# Redesigning a minibinder against an Enterobacteriaceae oxidoreductase

The target, an oxidoreductase from Enterobacteriaceae: MIRFSVIGTNWITRQFVDAAHETGKFRLTAVYSRSLEQAQSFANDYPVEHLFTSLEAMAQSDAIEAVYIASPNSLHFSQTQLFLQHKKHVMCEKPLASNLTEVDAAIACARDNQQVLFEAFKNCQPA

The starting binder: PPDYYLRLAREALEEAKKTGGPSKKELLLYLFGLFARIFQDLIDDDDDDDDDDNDDDKEETPEEREAKAKALTEAFKEIVDEFDQ

This is the structural model for those sequences.
Amino acid sequence: MIRFSVIGTNWITRQFVDAAHETGKFRLTAVYSRSLEQAQSFANDYPVEHLFTSLEAMAQSDAIEAVYIASPNSLHFSQTQLFLQHKKHVMCEKPLASNLTEVDAAIACARDNQQVLFEAFKNCQPA
Amino acid sequence: PPDYYLRLAREALEEAKKTGGPSKKELLLYLFGLFARIFQDLIDDDDDDDDDDNDDDKEETPEEREAKAKALTEAFKEIVDEFDQ
Repeated sequence: MIRFSVIGTNWITRQFVDAAHETGKFRLTAVYSRSLEQAQSFANDYPVEHLFTSLEAMAQSDAIEAVYIASPNSLHFSQTQLFLQHKKHVMCEKPLASNLTEVDAAIACARDNQQVLFEAFKNCQPA
Repeated sequence: PPDYYLRLAREALEEAKKTGGPSKKELLLYLFGLFARIFQDLIDDDDDDDDDDNDDDKEETPEEREAKAKALTEAFKEIVDEFDQ
């Protein structure tokens, strides 16, 4: 059972969470939002034991092993780095970053921390 | 069509296996990320910022969106069951 959180609570994220739960292998255990009201509103639909208004606190927490990042594009790289540095697996909506240097840094960070980073299904281009 | 996504998922997993022989947990995490992307790509009804006028086509009906979500959910369950066994 892989414990995960999401950043970004739109309709698509909800559908994905529902699908993940139906597999029986993934459990949403924490929610982050900038306001506690928004986090509680999401948690009313999905029973989680942990609410966070600080990403640092969630990344340091033992509540999750993985995070799905669906925040605005400009936040993807910094949030990816934060969670990888705290040894969380990261699945991030495209684009992962705005330039190749940042992409390379995120990949190195995942490697150095031995975490999975899923950045894009179709960005693997060598073959 | 769910067959297409199942094929893409299997191909992506075989590529992941070539790079290092990942554990079963790492493969489950890879499936998790893959389906998150597929949900985003196939069910996402707009990328807000570059969409000025997609009101031309009659937007997806609620039934079409539900059918896509159901098909993707079933594909996710099937692949996870296969790799969990």

Every structure and outcome here was computed, and none was measured in an experiment.

## Gln40Arg

Gln40, on the binder's second helix, rested against target Glu93. Swapping it for arginine left predicted affinity about level. Arg40 formed a salt bridge with Glu93, but binder Asp41 lost its bridge to target Lys94, so the two effects may have cancelled. The starting design remained the incumbent.

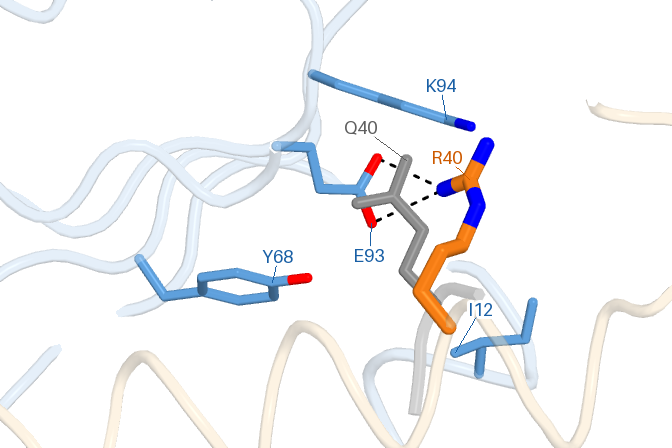
Gln40Arg near target Glu93 and Lys94, with the old side chain gray, the new one orange and target residues blue. The close-ups each come from a single predicted structure, whose polar contacts are dashed; some don't hold up in repeat predictions, and the text doesn't count them.

## Leu34Pro/Arg65Lys/Lys77Arg

On helix 2, Leu34 touched target Phe118. On helix 3, Arg65 met target Trp11, and Lys77 bridged to target Glu22. Relative to the incumbent, predicted binding deteriorated sharply, and no reliable pose emerged. Helix-breaking proline was the likeliest culprit, though it was not tested alone.

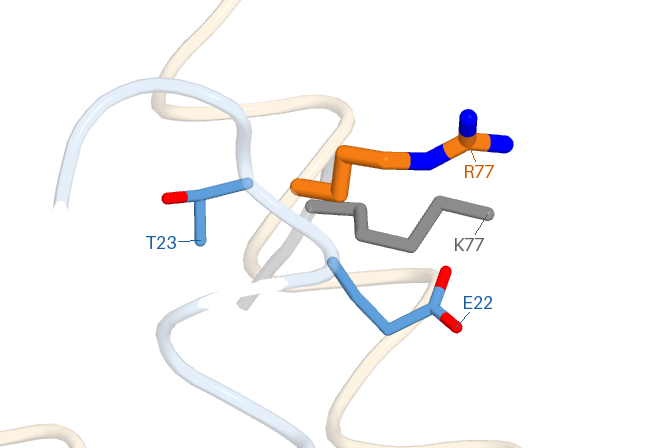
Lys77Arg beside target Glu22 and Thr23.

## Leu8Ile

Leu8, on helix 1, had no lasting contact with the target. The computed verdict on this swap was inconsequential. Isoleucine made no lasting contact either, which probably explained the tie.

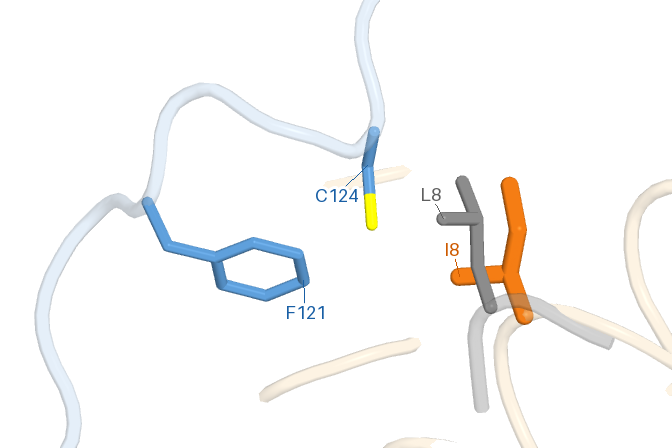
Leu8Ile with target Phe121 and Cys124.

## Ala12Trp/Leu28Tyr/Arg37Met

Ala12 lacked a steady partner, Leu28 touched target Ile2 and Phe26, and Arg37 lay against target Ala120, near the like-charged Lys94. The variant came out near parity in predicted affinity. Trp12 reached target Pro126, Tyr28 traded Ile2 for target Lys25, and Met37 removed the charge repulsion, all without apparent net benefit.

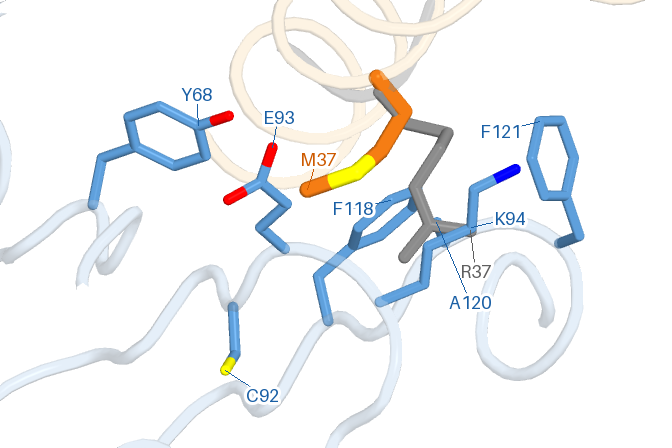
Arg37Met among target Lys94, Phe118 and Ala120.

## Leu8Ile/Leu29Met/Phe76Leu

Leu8 was off the interface, Leu29 nestled among target Ile2, His89, Met91 and Val116, and Phe76 covered target Phe16, Ala19, Ala20, Thr23 and Phe26. Modelled binding fell below the incumbent's. Met29 added target Ala66, but Leu76 kept only Thr23, suggesting that the lost aromatic coverage was costly.

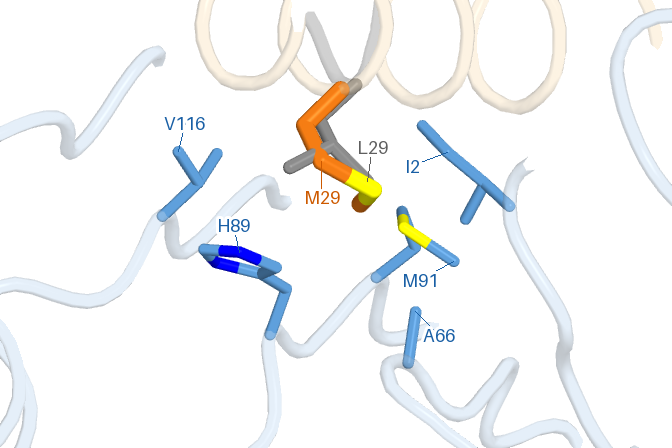
Leu29Met among target Ile2, Ala66, His89, Met91 and Val116.

## Arg37Tyr/Ile43Ala/Ala69Pro

Arg37 sat by target Ala120 and Lys94, Ile43 touched target Trp11, and Ala69 grazed target Gln15. The prediction judged these swaps about neutral. Tyr37 kept Ala120, Ala43 added target Ile12, and Pro69 settled against Gln15. Again, a variant without the repulsion at position 37 failed to pull ahead.

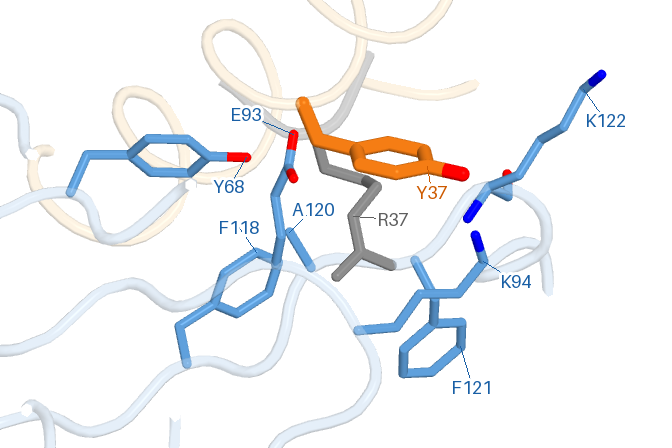
Arg37Tyr near target Lys94 and Ala120.

## Phe32Glu

Phe32, on helix 2, sat among target Phe4, Phe16, Phe26 and Met91. Glutamate brought a large loss of predicted affinity, and the binder could not be placed with confidence. Burying a charge in this oily pocket probably cost too much, since it must shed water with no polar partner to compensate.

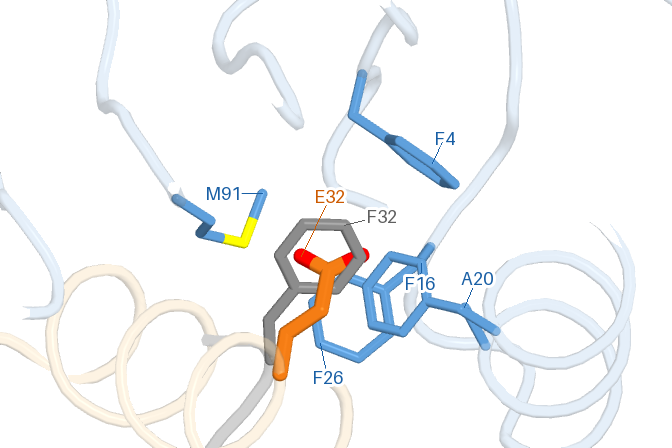
Phe32Glu among target Phe4, Phe16, Phe26 and Met91.

## Phe32Leu/Gly33Ser/Ala36Gly

Phe32 occupied that same pocket, Gly33 skimmed target Met91 and Phe118, and Ala36 touched target Phe16 and Tyr68. Predicted binding improved, and this variant became the incumbent.

The pose shifted. Leu32 exchanged target Phe4 for Ala20, Ser33 pressed against Met91 and Phe118, and Gly36 only brushed Phe16. Smaller residues at 32 and 36 may have let the helix reseat, though no swap could be credited individually.

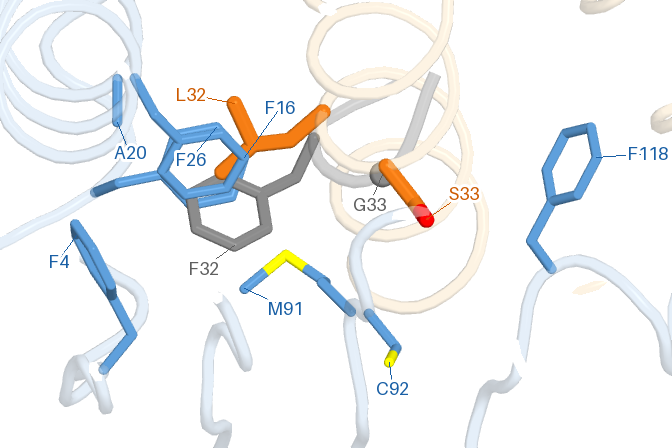
Phe32Leu and Gly33Ser with target Phe16, Ala20, Met91 and Phe118.

## Thr73Ile

Thr73, on helix 3, lay against target Ala19 and Glu22. The computed verdict was beneficial, and the swap was carried forward. Ile73 kept both partners, while binder Phe35 gained target Phe16. A fully nonpolar side chain probably better suited the alanine and the glutamate's carbon stem.

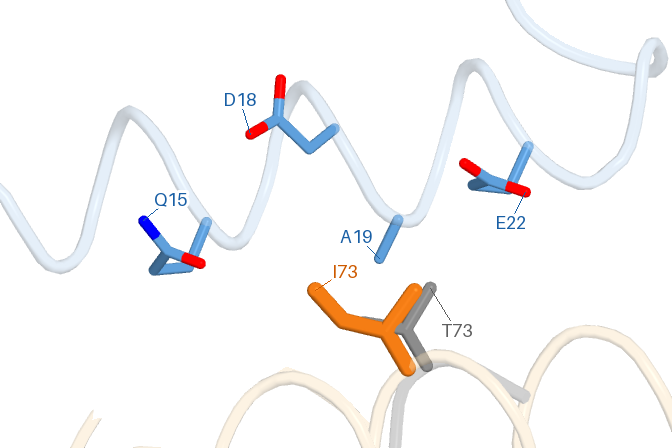
Thr73Ile beside target Ala19 and Glu22.

## Leu32Phe/Phe39Met/Ala69Tyr

Leu32 filled the oily pocket, Phe39 touched target Trp11, Ile12 and Gln15, and Ala69 also met Trp11. Predicted affinity dropped steeply. Phe32 lost target Met91 while gaining Ala19, Met39 lost Trp11, and Tyr69 retained it. The restored ring may have fitted the shifted pose poorly, or the ring at 39 may have been missed.

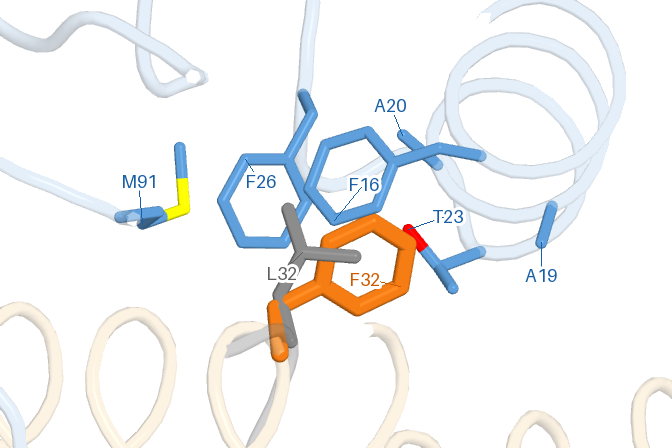
Leu32Phe among target Phe16, Ala19, Phe26 and Met91.

## Lys25Phe/Leu34Phe/Glu66Arg

Binder Lys25 touched target Ile2 and bridged to Glu65, Leu34 met target Phe118, and Glu66 grazed target Trp11. Against the incumbent, modelled binding deteriorated greatly. Phe25 added target His89 but gave up the salt bridge, Phe34 moved to target Phe121, and Arg66 found no stable partner. Losing the bridge plausibly contributed.

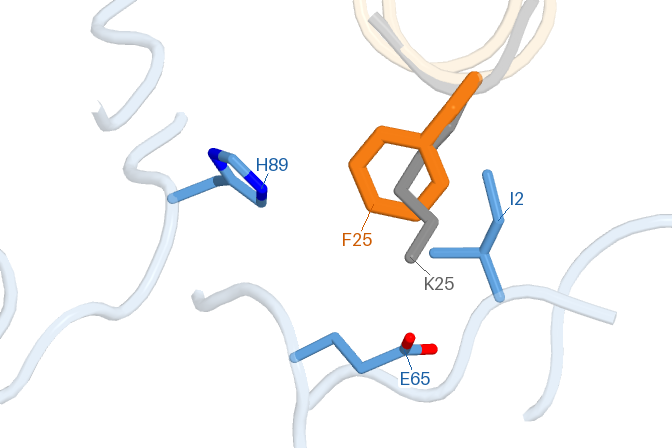
Lys25Phe beside target Ile2, Glu65 and His89.

## Glu15Pro/Leu29Trp/Phe39Trp

Glu15, on helix 1, had no regular contact, Leu29 sat by target Met91 and Val116, and Phe39 spanned target Trp11, Ile12 and Gln15. The variant was predicted to be strongly detrimental. Trp29 reached target Phe4, Phe16 and Phe26, while binder Leu32 lost Met91, hinting at crowding. Trp39 kept only Gln15, now with a hydrogen bond, and Pro15 may have strained its helix.

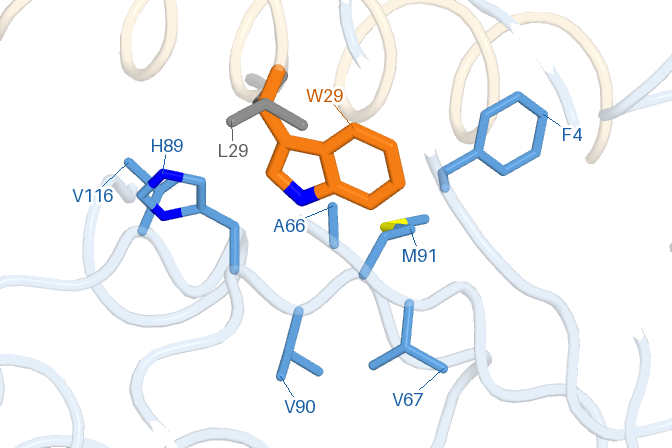
Leu29Trp among target Phe4, His89, Met91 and Val116.

## Pro22Phe

Pro22, in the loop before helix 2, leaned on target Phe121. Predicted affinity held roughly steady with phenylalanine. The ring added target Cys124, but that extra contact apparently counted for little, and the incumbent stayed.

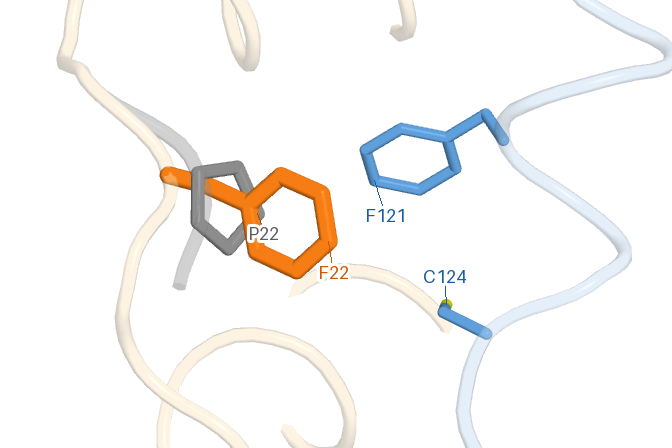
Pro22Phe beside target Phe121 and Cys124.

## Phe39Tyr

Phe39 lay across target Trp11, Ile12 and Gln15. With tyrosine, computed binding weakened relative to the incumbent. Tyr39 lost Trp11, as methionine and tryptophan had, and binder Phe35 lost target Phe16. This patch seemed to prefer the shape of a plain phenyl ring.

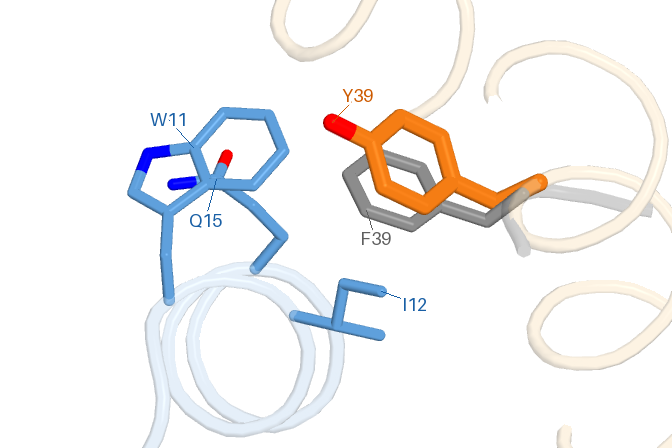
Phe39Tyr with target Trp11, Ile12 and Gln15.

## Gly36Thr

Gly36 made only glancing contact with target Phe16. The predicted verdict was detrimental. Thr36 touched target Phe16 and Tyr68, but binder Ser33 lost target Met91 and binder Phe35 lost Phe16. The branched side chain may have propped the helix away from the surface.

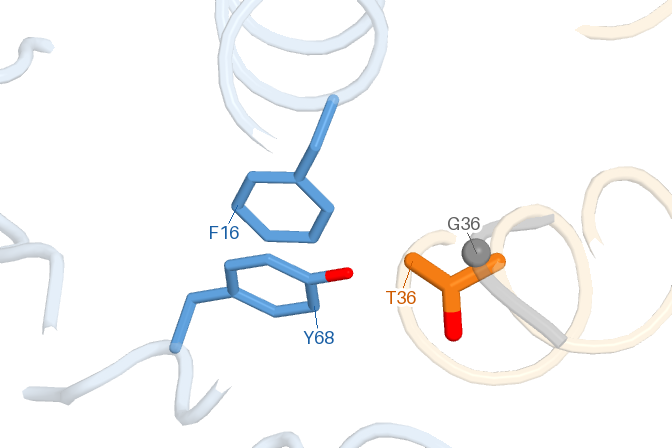
Gly36Thr beside target Phe16 and Tyr68.

## Leu8Ile/Glu11Arg/Pro22Tyr

Leu8 and Glu11 had no persistent contacts, while Pro22 rested on target Phe121. The variant gained predicted affinity and became the incumbent.

Tyr22 kept Phe121 and hydrogen-bonded to the backbone of target Lys122, and binder Tyr30 gained target Cys124. Ile8 just brushed target Pro126, and Arg11 stayed unengaged. Since Leu8Ile and Pro22Phe had each been neutral earlier, the tyrosine hydroxyl was a plausible, though unproven, cause.

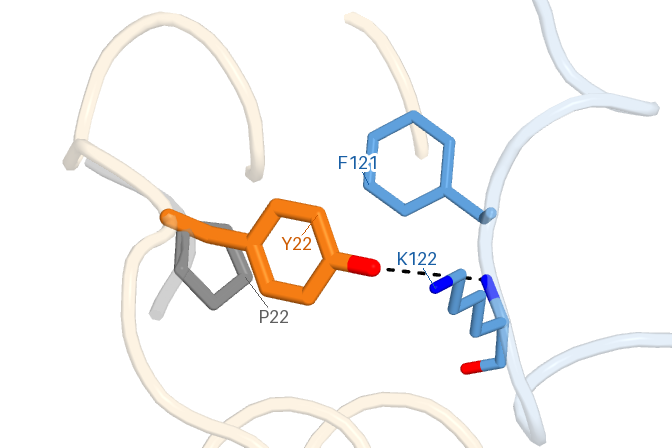
Pro22Tyr beside target Phe121 and Lys122.

## Leu28Phe/Arg37Gln/Arg65Lys

Leu28 touched target Ile2, Lys25 and Phe26, and Arg65 met target Trp11. Arg37 by now bridged to target Glu119, hydrogen-bonded to the Cys92 backbone and lay against Lys94 and Phe118. Predicted binding fell far below the incumbent's. Phe28 and Lys65 kept their partners, but Gln37 retained only Phe118, so its lost polar contacts probably contributed.

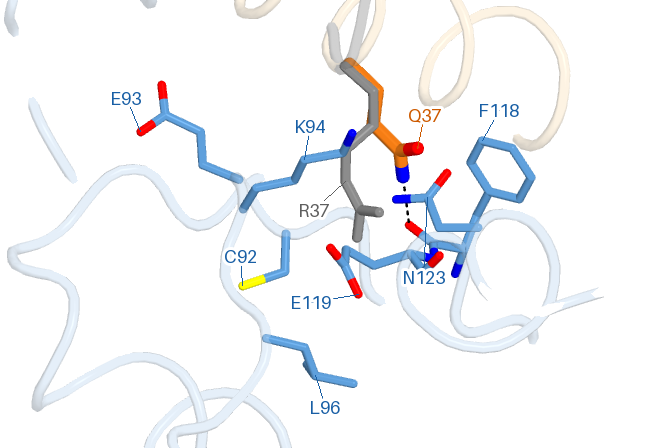
Arg37Gln among target Cys92, Lys94, Phe118 and Glu119.

## Arg37Gln

This variant changed only Arg37, the partner of target Glu119. The computed verdict was unfavorable. Gln37 kept target Cys92 and Lys94 but lost Phe118 and the salt bridge, and binder Tyr22 lost its hydrogen bond. Arginine had seemed dispensable in the starting pose, perhaps because the bridge had not yet formed. The milder drop here suggested that the other two swaps in the previous variant had added harm.

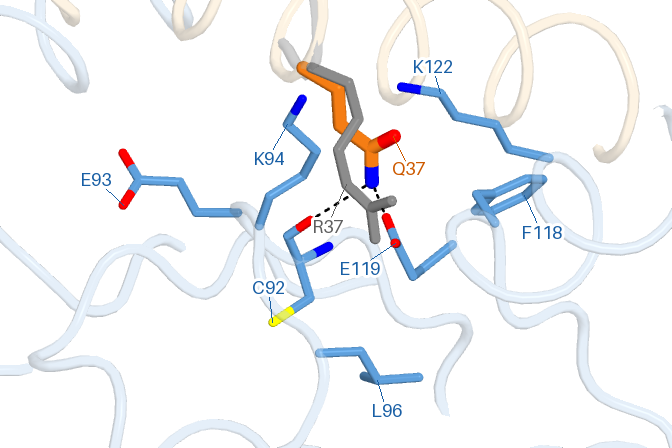
Arg37Gln with target Cys92, Lys94, Glu119 and Lys122.

## Thr19Trp/Tyr30Gly/Ala69Met

Thr19 grazed target Lys122 and Asn123, and Ala69 touched target Trp11. Tyr30 lay against target Phe118, Phe121 and Cys124, hydrogen-bonding to the cysteine's backbone. The variant lost predicted affinity. Trp19 had no steady partner, Met69 moved to target Gln15, and Gly30 made only faint contacts. Removing the tyrosine ring was the likeliest cause.

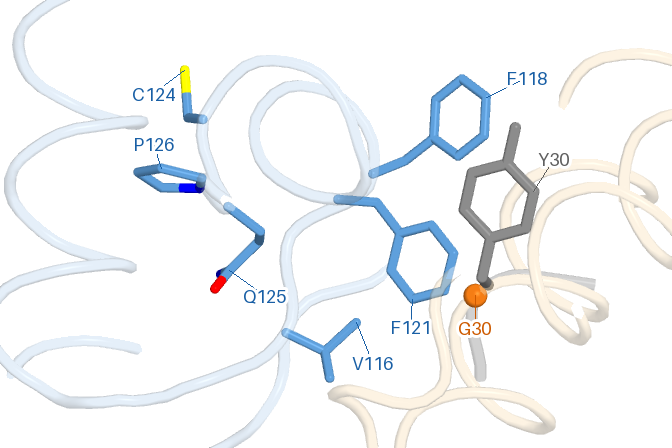
Tyr30Gly near target Phe118, Phe121 and Cys124.

## The final design and what the predictions favor

The best design carried Leu8Ile/Glu11Arg/Pro22Tyr/Phe32Leu/Gly33Ser/Ala36Gly/Thr73Ile. It was predicted to bind far better than the start, with a confidently modelled interface.

Its sequence: PPDYYLRIARRALEEAKKTGGYSKKELLLYLLSLFGRIFQDLIDDDDDDDDDDNDDDKEETPEEREAKAKALIEAFKEIVDEFDQ

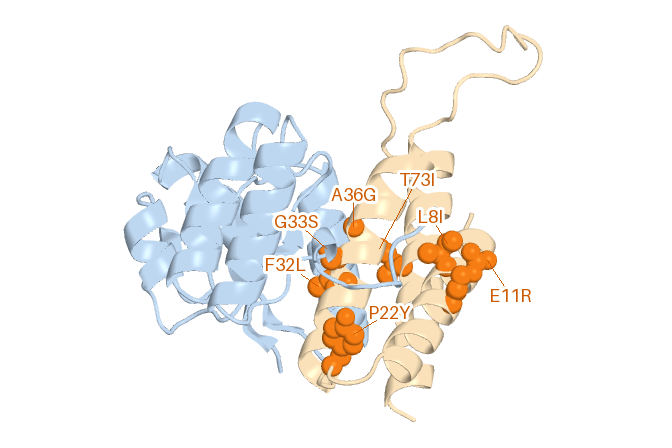
The final complex, with the target pale blue, the binder pale orange and side chains that differ from the start as orange spheres.

The predictions favored a binder whose second helix laid moderately sized nonpolar residues, Leu28, Leu29 and Leu32, across target Ile2, Phe16, Phe26 and Met91, with small residues at 33 and 36. Aromatics flanked this core: Tyr22 and Tyr30 by target Phe121, both making backbone hydrogen bonds, and phenylalanine at 39 by target Trp11. On helix 3, nonpolar Ile73 and Phe76 covered target Ala19.

The favored design also paired its charges: binder Arg37 with target Glu119, binder Lys25 with target Glu65, binder Asp41 with target Lys94, and binder Asp84 with target Lys25. Of these positions, only 37 was swapped alone.

The predictions disfavored glutamate at 32, threonine at 36, glutamine at 37 and tyrosine at 39. Less certainly, because the swaps came in groups, they argued against proline within helix 2, tryptophan at 29, and removing the rings at 30 and 76.